# Designing a nanobody against an Algoriphagus TonB family protein

The target is a TonB family C-terminal domain-containing protein from Algoriphagus.

Target sequence: MKTNAKPIIMTTLMMFMIFFMNVQEGTAQTQEVHQEVDVMPQPPGGMSGLMAFMSENLKYPEQAKEKGVEGVVIVSFVVQKDGSISNPEILRGIGAGCDEEAIRVVKAFPSWTPGEKDGEKVNTQIQLPVKYML

Starting nanobody, numbered sequentially: QWQLVESGGGLVQAGGSLRLSCTASGFTSPGFMMGWYRQTAGNEREWVAFIFRPHMTWYADSVKGRFTISRDNAKNTVYLQMNSLKPEDTAVYYCATVDFDPKTAGAIPLYWGQGTPVTVSS

Structure prediction before any mutation:
């Protein structure tokens, strides 16, 4: 009677492997990203929290300071339905290290509150302006 | 040189509606996040709603579902539609540009208008 554990363990491991593989393939191919939603994703602490986070974490690159580079970087990312941040990219850059700095700060975000469409949490694309002024 | 001009404030009974307008001149508003703040006597200004591009909007919890921010790029104008107004909404409303500038702590807008007073009577 104690010898039944091996078949059960093998079956459980096979089910976990199949489940893991299916979930990984499904998430890679079936994830939909919405640009328009009923409820926008909320940054942690609301917009006041986002402003505080940017003020504390965004740095003016020294190369940009030395060259007098100013302007607006537009960064895009996805707030996943679980609140995690993914796919940061620059839609409009100004160079001199500012683009890379904007990406770094977005990657450092805590989890956001996800967006909603038709009462469901959804993956939502966000675009934010990051302004550099001397 | 750079100006924001608010309009549309006034006196309204509780449950009523007002639409505020903010017209920008001297800069390109579509490339900036624009917003509304409000201030009651003796208090700091508090954010109300922000917009970036037509579809990226954010609201303070106290106004969600009652207020709608929108913009008309052809008129360089941002609107705040305020419905189901409460006496607690009484304040001077300010239009502002909002930037994430490393040199400014928190939510210090780059430019402010003169404000438009809103009074909601009970």
């Amino acid at each position: 009677m104690k010898t039944n554990a091996k078949p059960i363990i093998m079956t459980t491991l096979m089910m976990f492997m199949i489940f893991f593989m299916n979930v990984q393939e499904g998430t890679a191919q079936t994830q939909e990203v919405h640009q328009e939603v009923d409820v926008m994703p909320q940054p942690p602490g609301g917009m006041s929290g986002l402003m505080a986070f940017m003020s504390e974490n965004l740095k003016y690159p020294e190369q940009a300071k030395e060259k007098g580079v100013e302007g607006v970087v537009i960064v895009s990312f996805v707030v996943q339905k679980d609140g995690s941040i993914s796919n940061p990219e620059i839609l409009r850059g100004i160079g001199a290290g500012c683009d890379e700095e904007a990406i770094r700060v977005v990657k450092a975000f805590p989890s956001w509150t996800p967006g909603e469409k038709d009462g469901e949490k959804v993956n939502t694309q966000i675009q934010l302006p990051v302004k550099y002024m001397l | 040189q750079w100006q924001l001009v608010e309009s549309g404030g006034g006196l309204v009974q509780a449950g009523g509606s007002l639409r505020l307008s903010c017209t920008a001149s001297g800069f390109t508003s579509p490339g900036f996040m624009m917003g509304w703040y409000r201030q009651t006597a003796g208090n700091e200004r508090e954010w109300v709603a922000f917009i970036f591009r037509p579809h990226m909007t954010w609201y303070a919890d106290s106004v969600k579902g009652r207020f709608t921010i929108s913009r008309d790029n052809a008129k360089n104008t941002v609107y705040l539609q305020m419905n189901s107004l409460k006496p607690e909404d009484t304040a001077v409303y300010y239009c502002a540009t909002v930037d994430f500038d490393p040199k400014t702590a928190g939510a210090i807008p780059l430019y402010w208008g003169q404000g438009t007073p809103v009074t909601v009577s009970s």

All structures and outcomes here are computed, not measured in experiments.

## CDR3 and the target's helical face

Design 1 introduces Phe100Leu, replacing a binder ring that rests on target Leu50, Met51 and Met54. Is this a help, a hindrance or neither for predicted binding?

Result: A help, and this becomes the current lead. Leu100 keeps those contacts, reaches target Leu128 and forms a backbone-to-backbone hydrogen bond with target Lys131. Leucine may fit this hydrophobic patch more comfortably, letting the backbones meet.

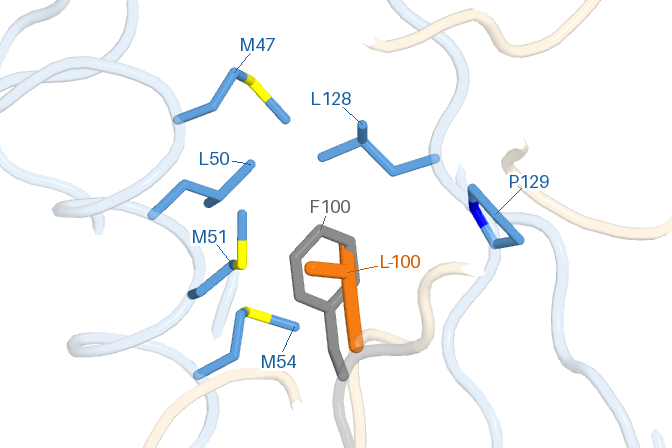
Phe100Leu, with the old side chain gray, the new one orange and target residues, including Leu50, Met51, Met54 and Leu128, blue. Only one of the repeated predictions is pictured each time, with dashes for its possible hydrogen bonds; the text counts only contacts that most of the models share.

Design 2 makes Leu100Val in that same hydrophobic patch. Which word fits its predicted binding relative to the current lead: stronger or weaker?

Result: Weaker, so Leu100 stays. No reliable binding pose emerges, but valine is probably too short to fill the patch.

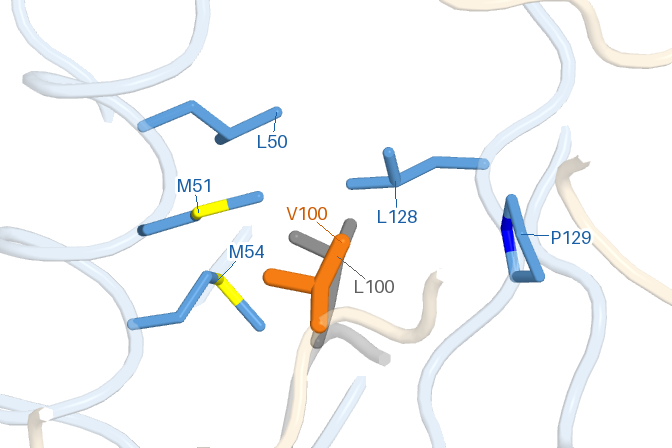
Leu100Val beside target Leu50, Met51, Met54 and Leu128.

## CDR1 and CDR2 around target Met47 and Pro129

Design 3 carries Met33Tyr, where the binder's methionine touches target Met47 and Pro129. Is it expected to bind worse than the current lead?

Result: Yes, far worse, and Met33 stays. The variant cannot be placed with confidence. A rigid ring may not fit where flexible methionine does.

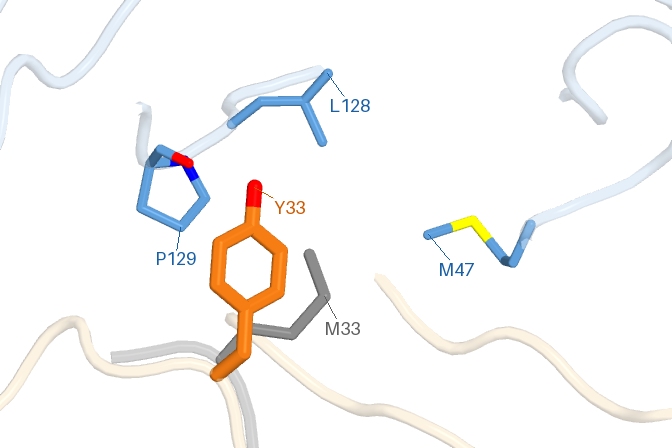
Met33Tyr, overlaid on the earlier pose, near target Met47, Leu128 and Pro129.

Design 4 pairs Gly31Ile with Trp58Phe. Binder Gly31 grazes target Pro129, while binder Trp58 contacts target Met40, Met47, Ile126 and Leu128 and hydrogen-bonds to the Pro41 backbone. Would this variant be predicted to outcompete the current lead?

Result: No, it would plausibly lose by a wide margin, and neither mutation is kept. Its pose is uncertain. Phenylalanine cannot donate tryptophan's hydrogen bond, but either mutation could be responsible.

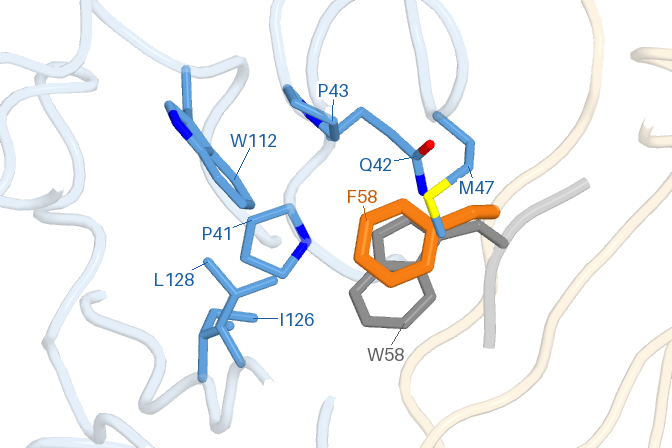
Trp58Phe among target Pro41, Met47, Ile126 and Leu128.

## The middle of CDR3

Design 5 makes Pro102Arg, where the binder's proline lies against target Leu58, Lys59, Tyr60 and Tyr132. A colleague expects poorer binding than the current lead's. Does the prediction agree?

Result: Yes, predicted binding is much poorer, with no dependable pose, so Pro102 stays. Long, charged arginine may both disturb a compact contact and loosen the loop.

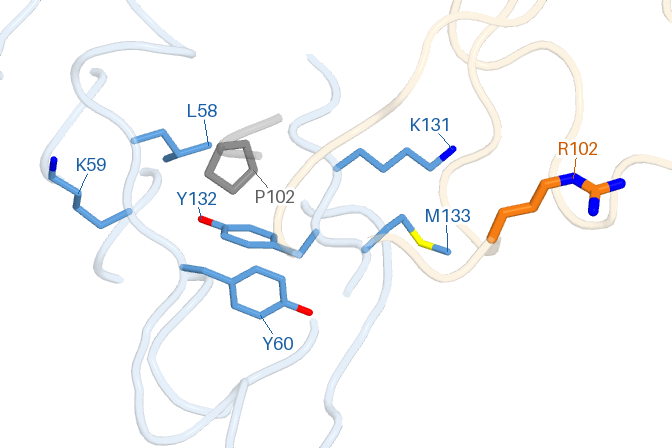
Pro102Arg, overlaid on the earlier pose, near target Leu58, Lys59, Tyr60 and Tyr132.

Design 6 introduces Gly106Ala, where the binder's backbone hydrogen-bonds to target Ser55. What is your verdict on predicted binding: help, hindrance or neither?

Result: A large hindrance, so Gly106 stays. The complex is not modelled reliably. The added methyl may crowd the target helix or disfavor a turn that glycine allows.

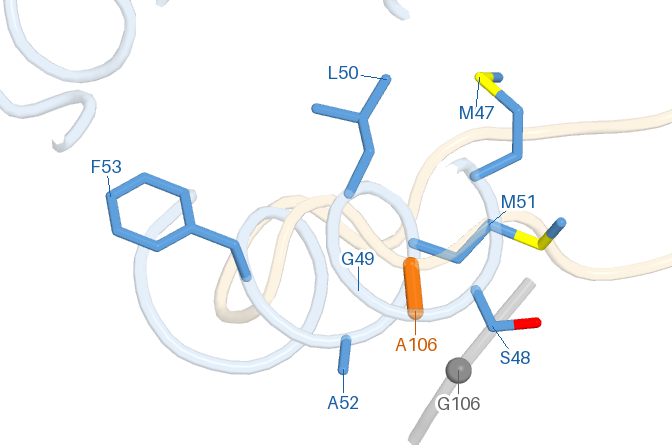
Gly106Ala, overlaid on the earlier pose, near target Ser48, Met51 and Ala52.

## Around the target strand from Gln127 to Lys131

Design 7 carries Phe52Thr, removing a binder ring that lies on target Gln127 and Pro129. Is predicted binding stronger or weaker than the current lead's?

Result: Much weaker, and Phe52 stays. No clear pose emerges. Small, polar threonine probably cannot cover the strand as the ring does.

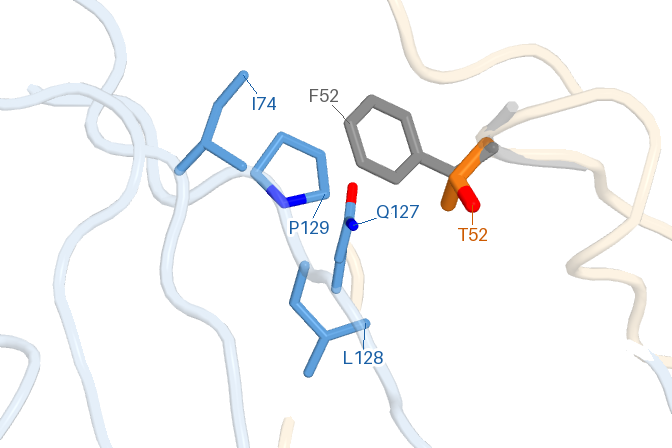
Phe52Thr, overlaid on the earlier pose, near target Gln127 and Pro129.

Design 8 combines Phe52Leu and Pro102Gly, changing that same ring and the binder proline beside target Leu58 and Tyr60. Will its predicted binding be worse?

Result: Yes, far worse, and both mutations are dropped. Its placement is uncertain. Lost surface or a floppier CDR3 could explain the decline, but the two effects cannot be separated.

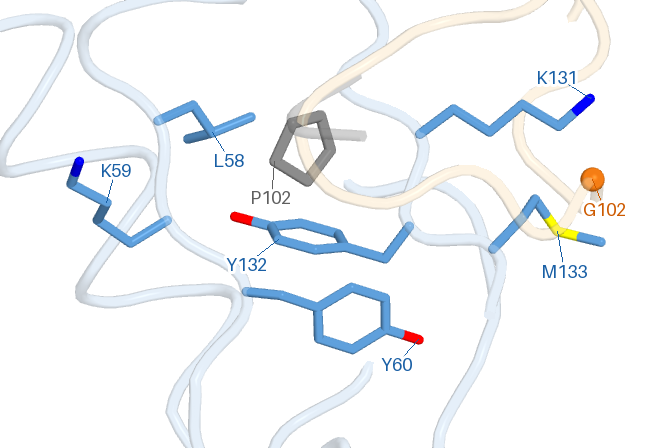
Pro102Gly, overlaid on the earlier pose, near target Leu58, Tyr60 and Tyr132.

Design 9 joins Thr57Ile with Asp99Glu. Binder Thr57 only brushes target Met40, while binder Asp99 forms a salt bridge with target Lys131. Would the variant be expected to outcompete the current lead?

Result: No, it is predicted to lose heavily, and neither mutation is kept. There is no trustworthy pose. Longer glutamate may misplace the charge, though the isoleucine could equally be at fault.

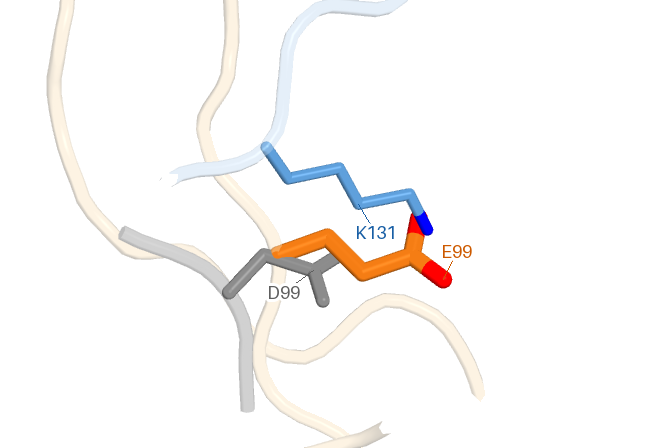
Asp99Glu, overlaid on the earlier pose, beside target Lys131.

Design 10 makes Met33Trp at the binder methionine touching target Met47 and Pro129. Is it true, as a colleague thinks, that its predicted binding is poorer than the current lead's?

Result: Yes, and Met33 stays. The pose is again uncertain. Both aromatic replacements lose, but the larger tryptophan costs less than tyrosine, suggesting that shape or flexibility matters beyond size alone.

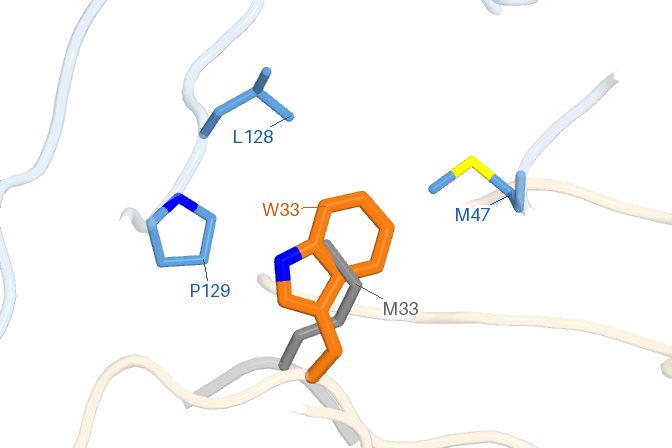
Met33Trp near target Met47, Leu128 and Pro129.

Design 11 introduces Arg53Phe, where the binder's arginine hydrogen-bonds to target Gln127. Does this help predicted binding, hinder it or do neither?

Result: It hinders greatly, so Arg53 stays. No convincing complex emerges. Phenylalanine's side chain cannot replace that hydrogen bond, which may account for the loss.

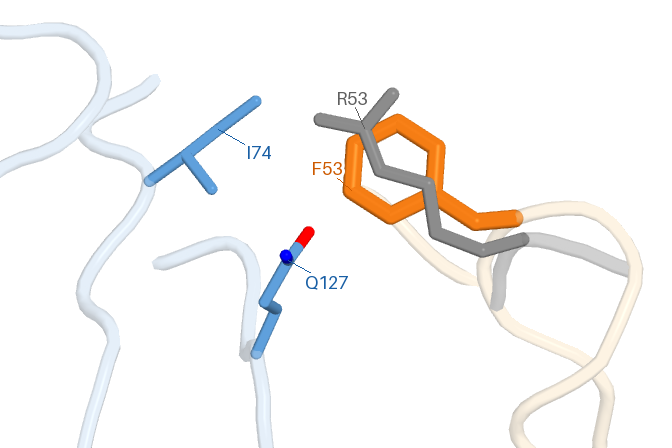
Arg53Phe, overlaid on the earlier pose, near target Ile74 and Gln127.

## CDR3 beside target Ser55

Design 12 carries Ala105Gly, at a binder residue whose backbone hydrogen-bonds to target Ser55. Pick the word for its predicted binding: stronger or weaker?

Result: Far weaker, with no reliable pose, and Ala105 stays. The contact alone does not explain this, since glycine can make the same backbone bond. Added flexibility may unsettle the loop.

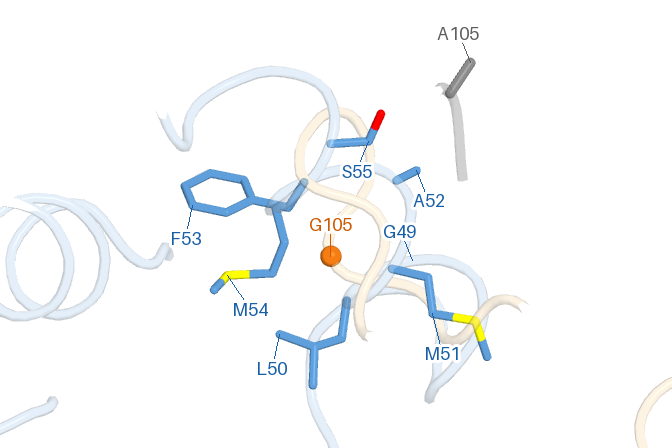
Ala105Gly, overlaid on the earlier pose, near target Met51, Ala52 and Ser55.

## The loops facing target Lys131 and Gln127

Design 13 makes Asp99Phe, replacing the binder aspartate that lies against target Lys131 in a salt bridge. Is it expected to bind worse?

Result: Yes, much worse, so Asp99 stays. The variant has no assured placement, and removing the lysine's charge partner is a likely cause.

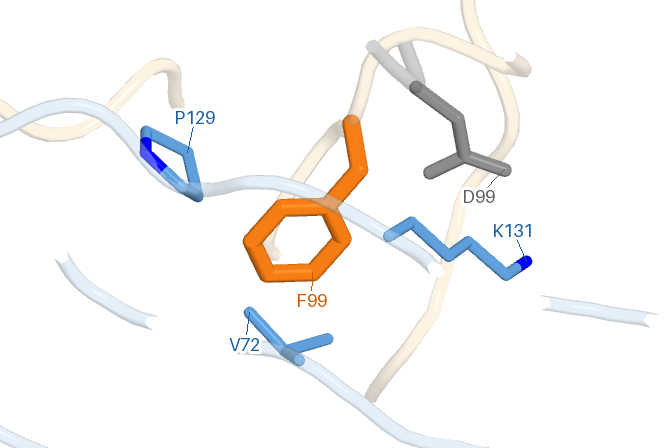
Asp99Phe near target Val72, Pro129 and Lys131.

Design 14 introduces Phe32Glu, where the binder's ring rests against target Lys131. Would it be predicted to outcompete the current lead?

Result: Yes, plausibly, and it becomes the current lead, retaining Leu100. Binder Glu32 forms a salt bridge with target Lys131, which probably suits the lysine better than a neutral ring does. Elsewhere, binder Ala107 gains contact with target Ser48, and binder Gly106 loses its hydrogen bond to target Ser55.

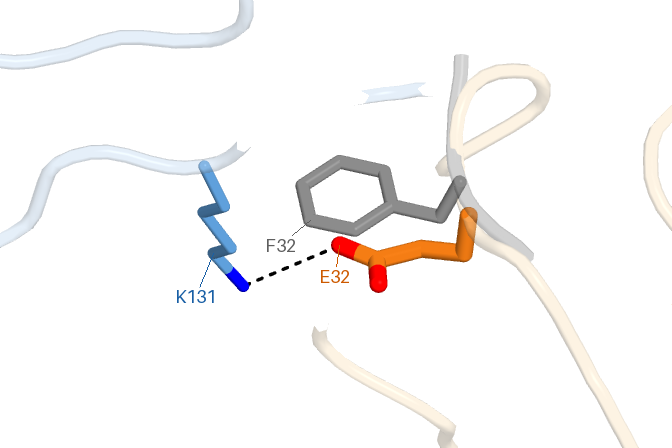
Phe32Glu beside target Lys131.

Design 15 adds Gly31Glu and Met56Gln. Binder Gly31 skims target Pro129, while binder Met56 contacts target Met40, Ile126 and Gln127. A colleague suspects poorer binding than the current lead's. Does the prediction bear that out?

Result: No, predicted binding is stronger, and both mutations are kept. Binder Gln56 still touches target Met40 and Gln127, giving up Ile126 but hydrogen-bonding to the Gln127 backbone. Binder Glu31 only just reaches target Arg92. Binder Trp58 loses contact with target Leu128, as does binder Ala107 with target Ser48. The new hydrogen bond or charge attraction may outweigh these losses, but neither mutation is tested alone.

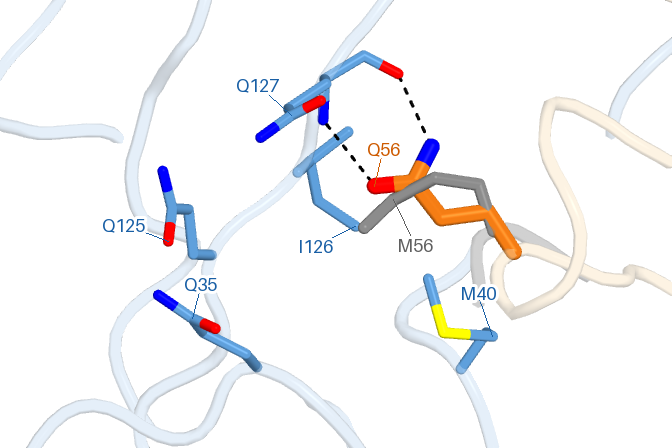
Met56Gln near target Met40, Ile126 and Gln127.

## The whole interface

The best design is design 15, carrying Gly31Glu, Phe32Glu, Met56Gln and Phe100Leu. It is predicted to bind far better than the starting nanobody, and its interface is modelled with confidence.

Final sequence: QWQLVESGGGLVQAGGSLRLSCTASGFTSPEEMMGWYRQTAGNEREWVAFIFRPHQTWYADSVKGRFTISRDNAKNTVYLQMNSLKPEDTAVYYCATVDLDPKTAGAIPLYWGQGTPVTVSS

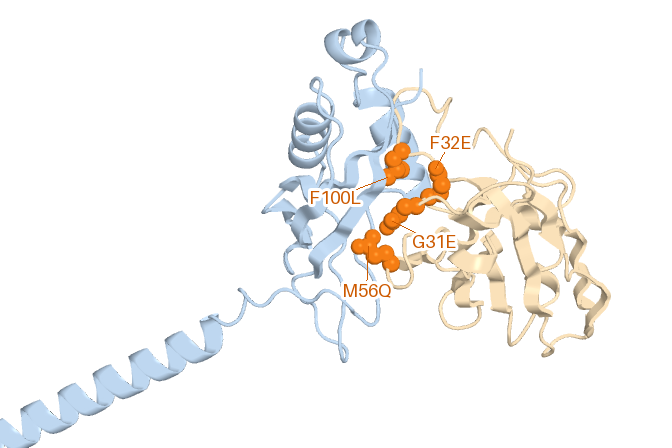
The final complex, with the target pale blue, the binder pale orange and side chains that differ from the start as orange spheres.

The predictions favor a closely fitted hydrophobic center. Binder position 100 prefers leucine to phenylalanine or valine against target Leu50, Met51, Met54 and Leu128. Flexible Met33 and aromatic Phe52 on the binder cover target Pro129, while binder Trp47, Phe50 and Trp58 surround target Met47.

Around that center, they favor polar partners: binder Asp99 for target Lys131, and binder Arg53 and possibly Gln56 for target Gln127. Glutamate also suits binder position 32, although its salt bridge is not among the final model's contacts. Binder Glu31 and Gln56 are supported only as a pair.

In CDR3, the predictions favor keeping Pro102, Ala105 and Gly106, probably for loop shape. They disfavor aromatic rings at binder positions 33, 53 and 99, and a small polar residue at 52.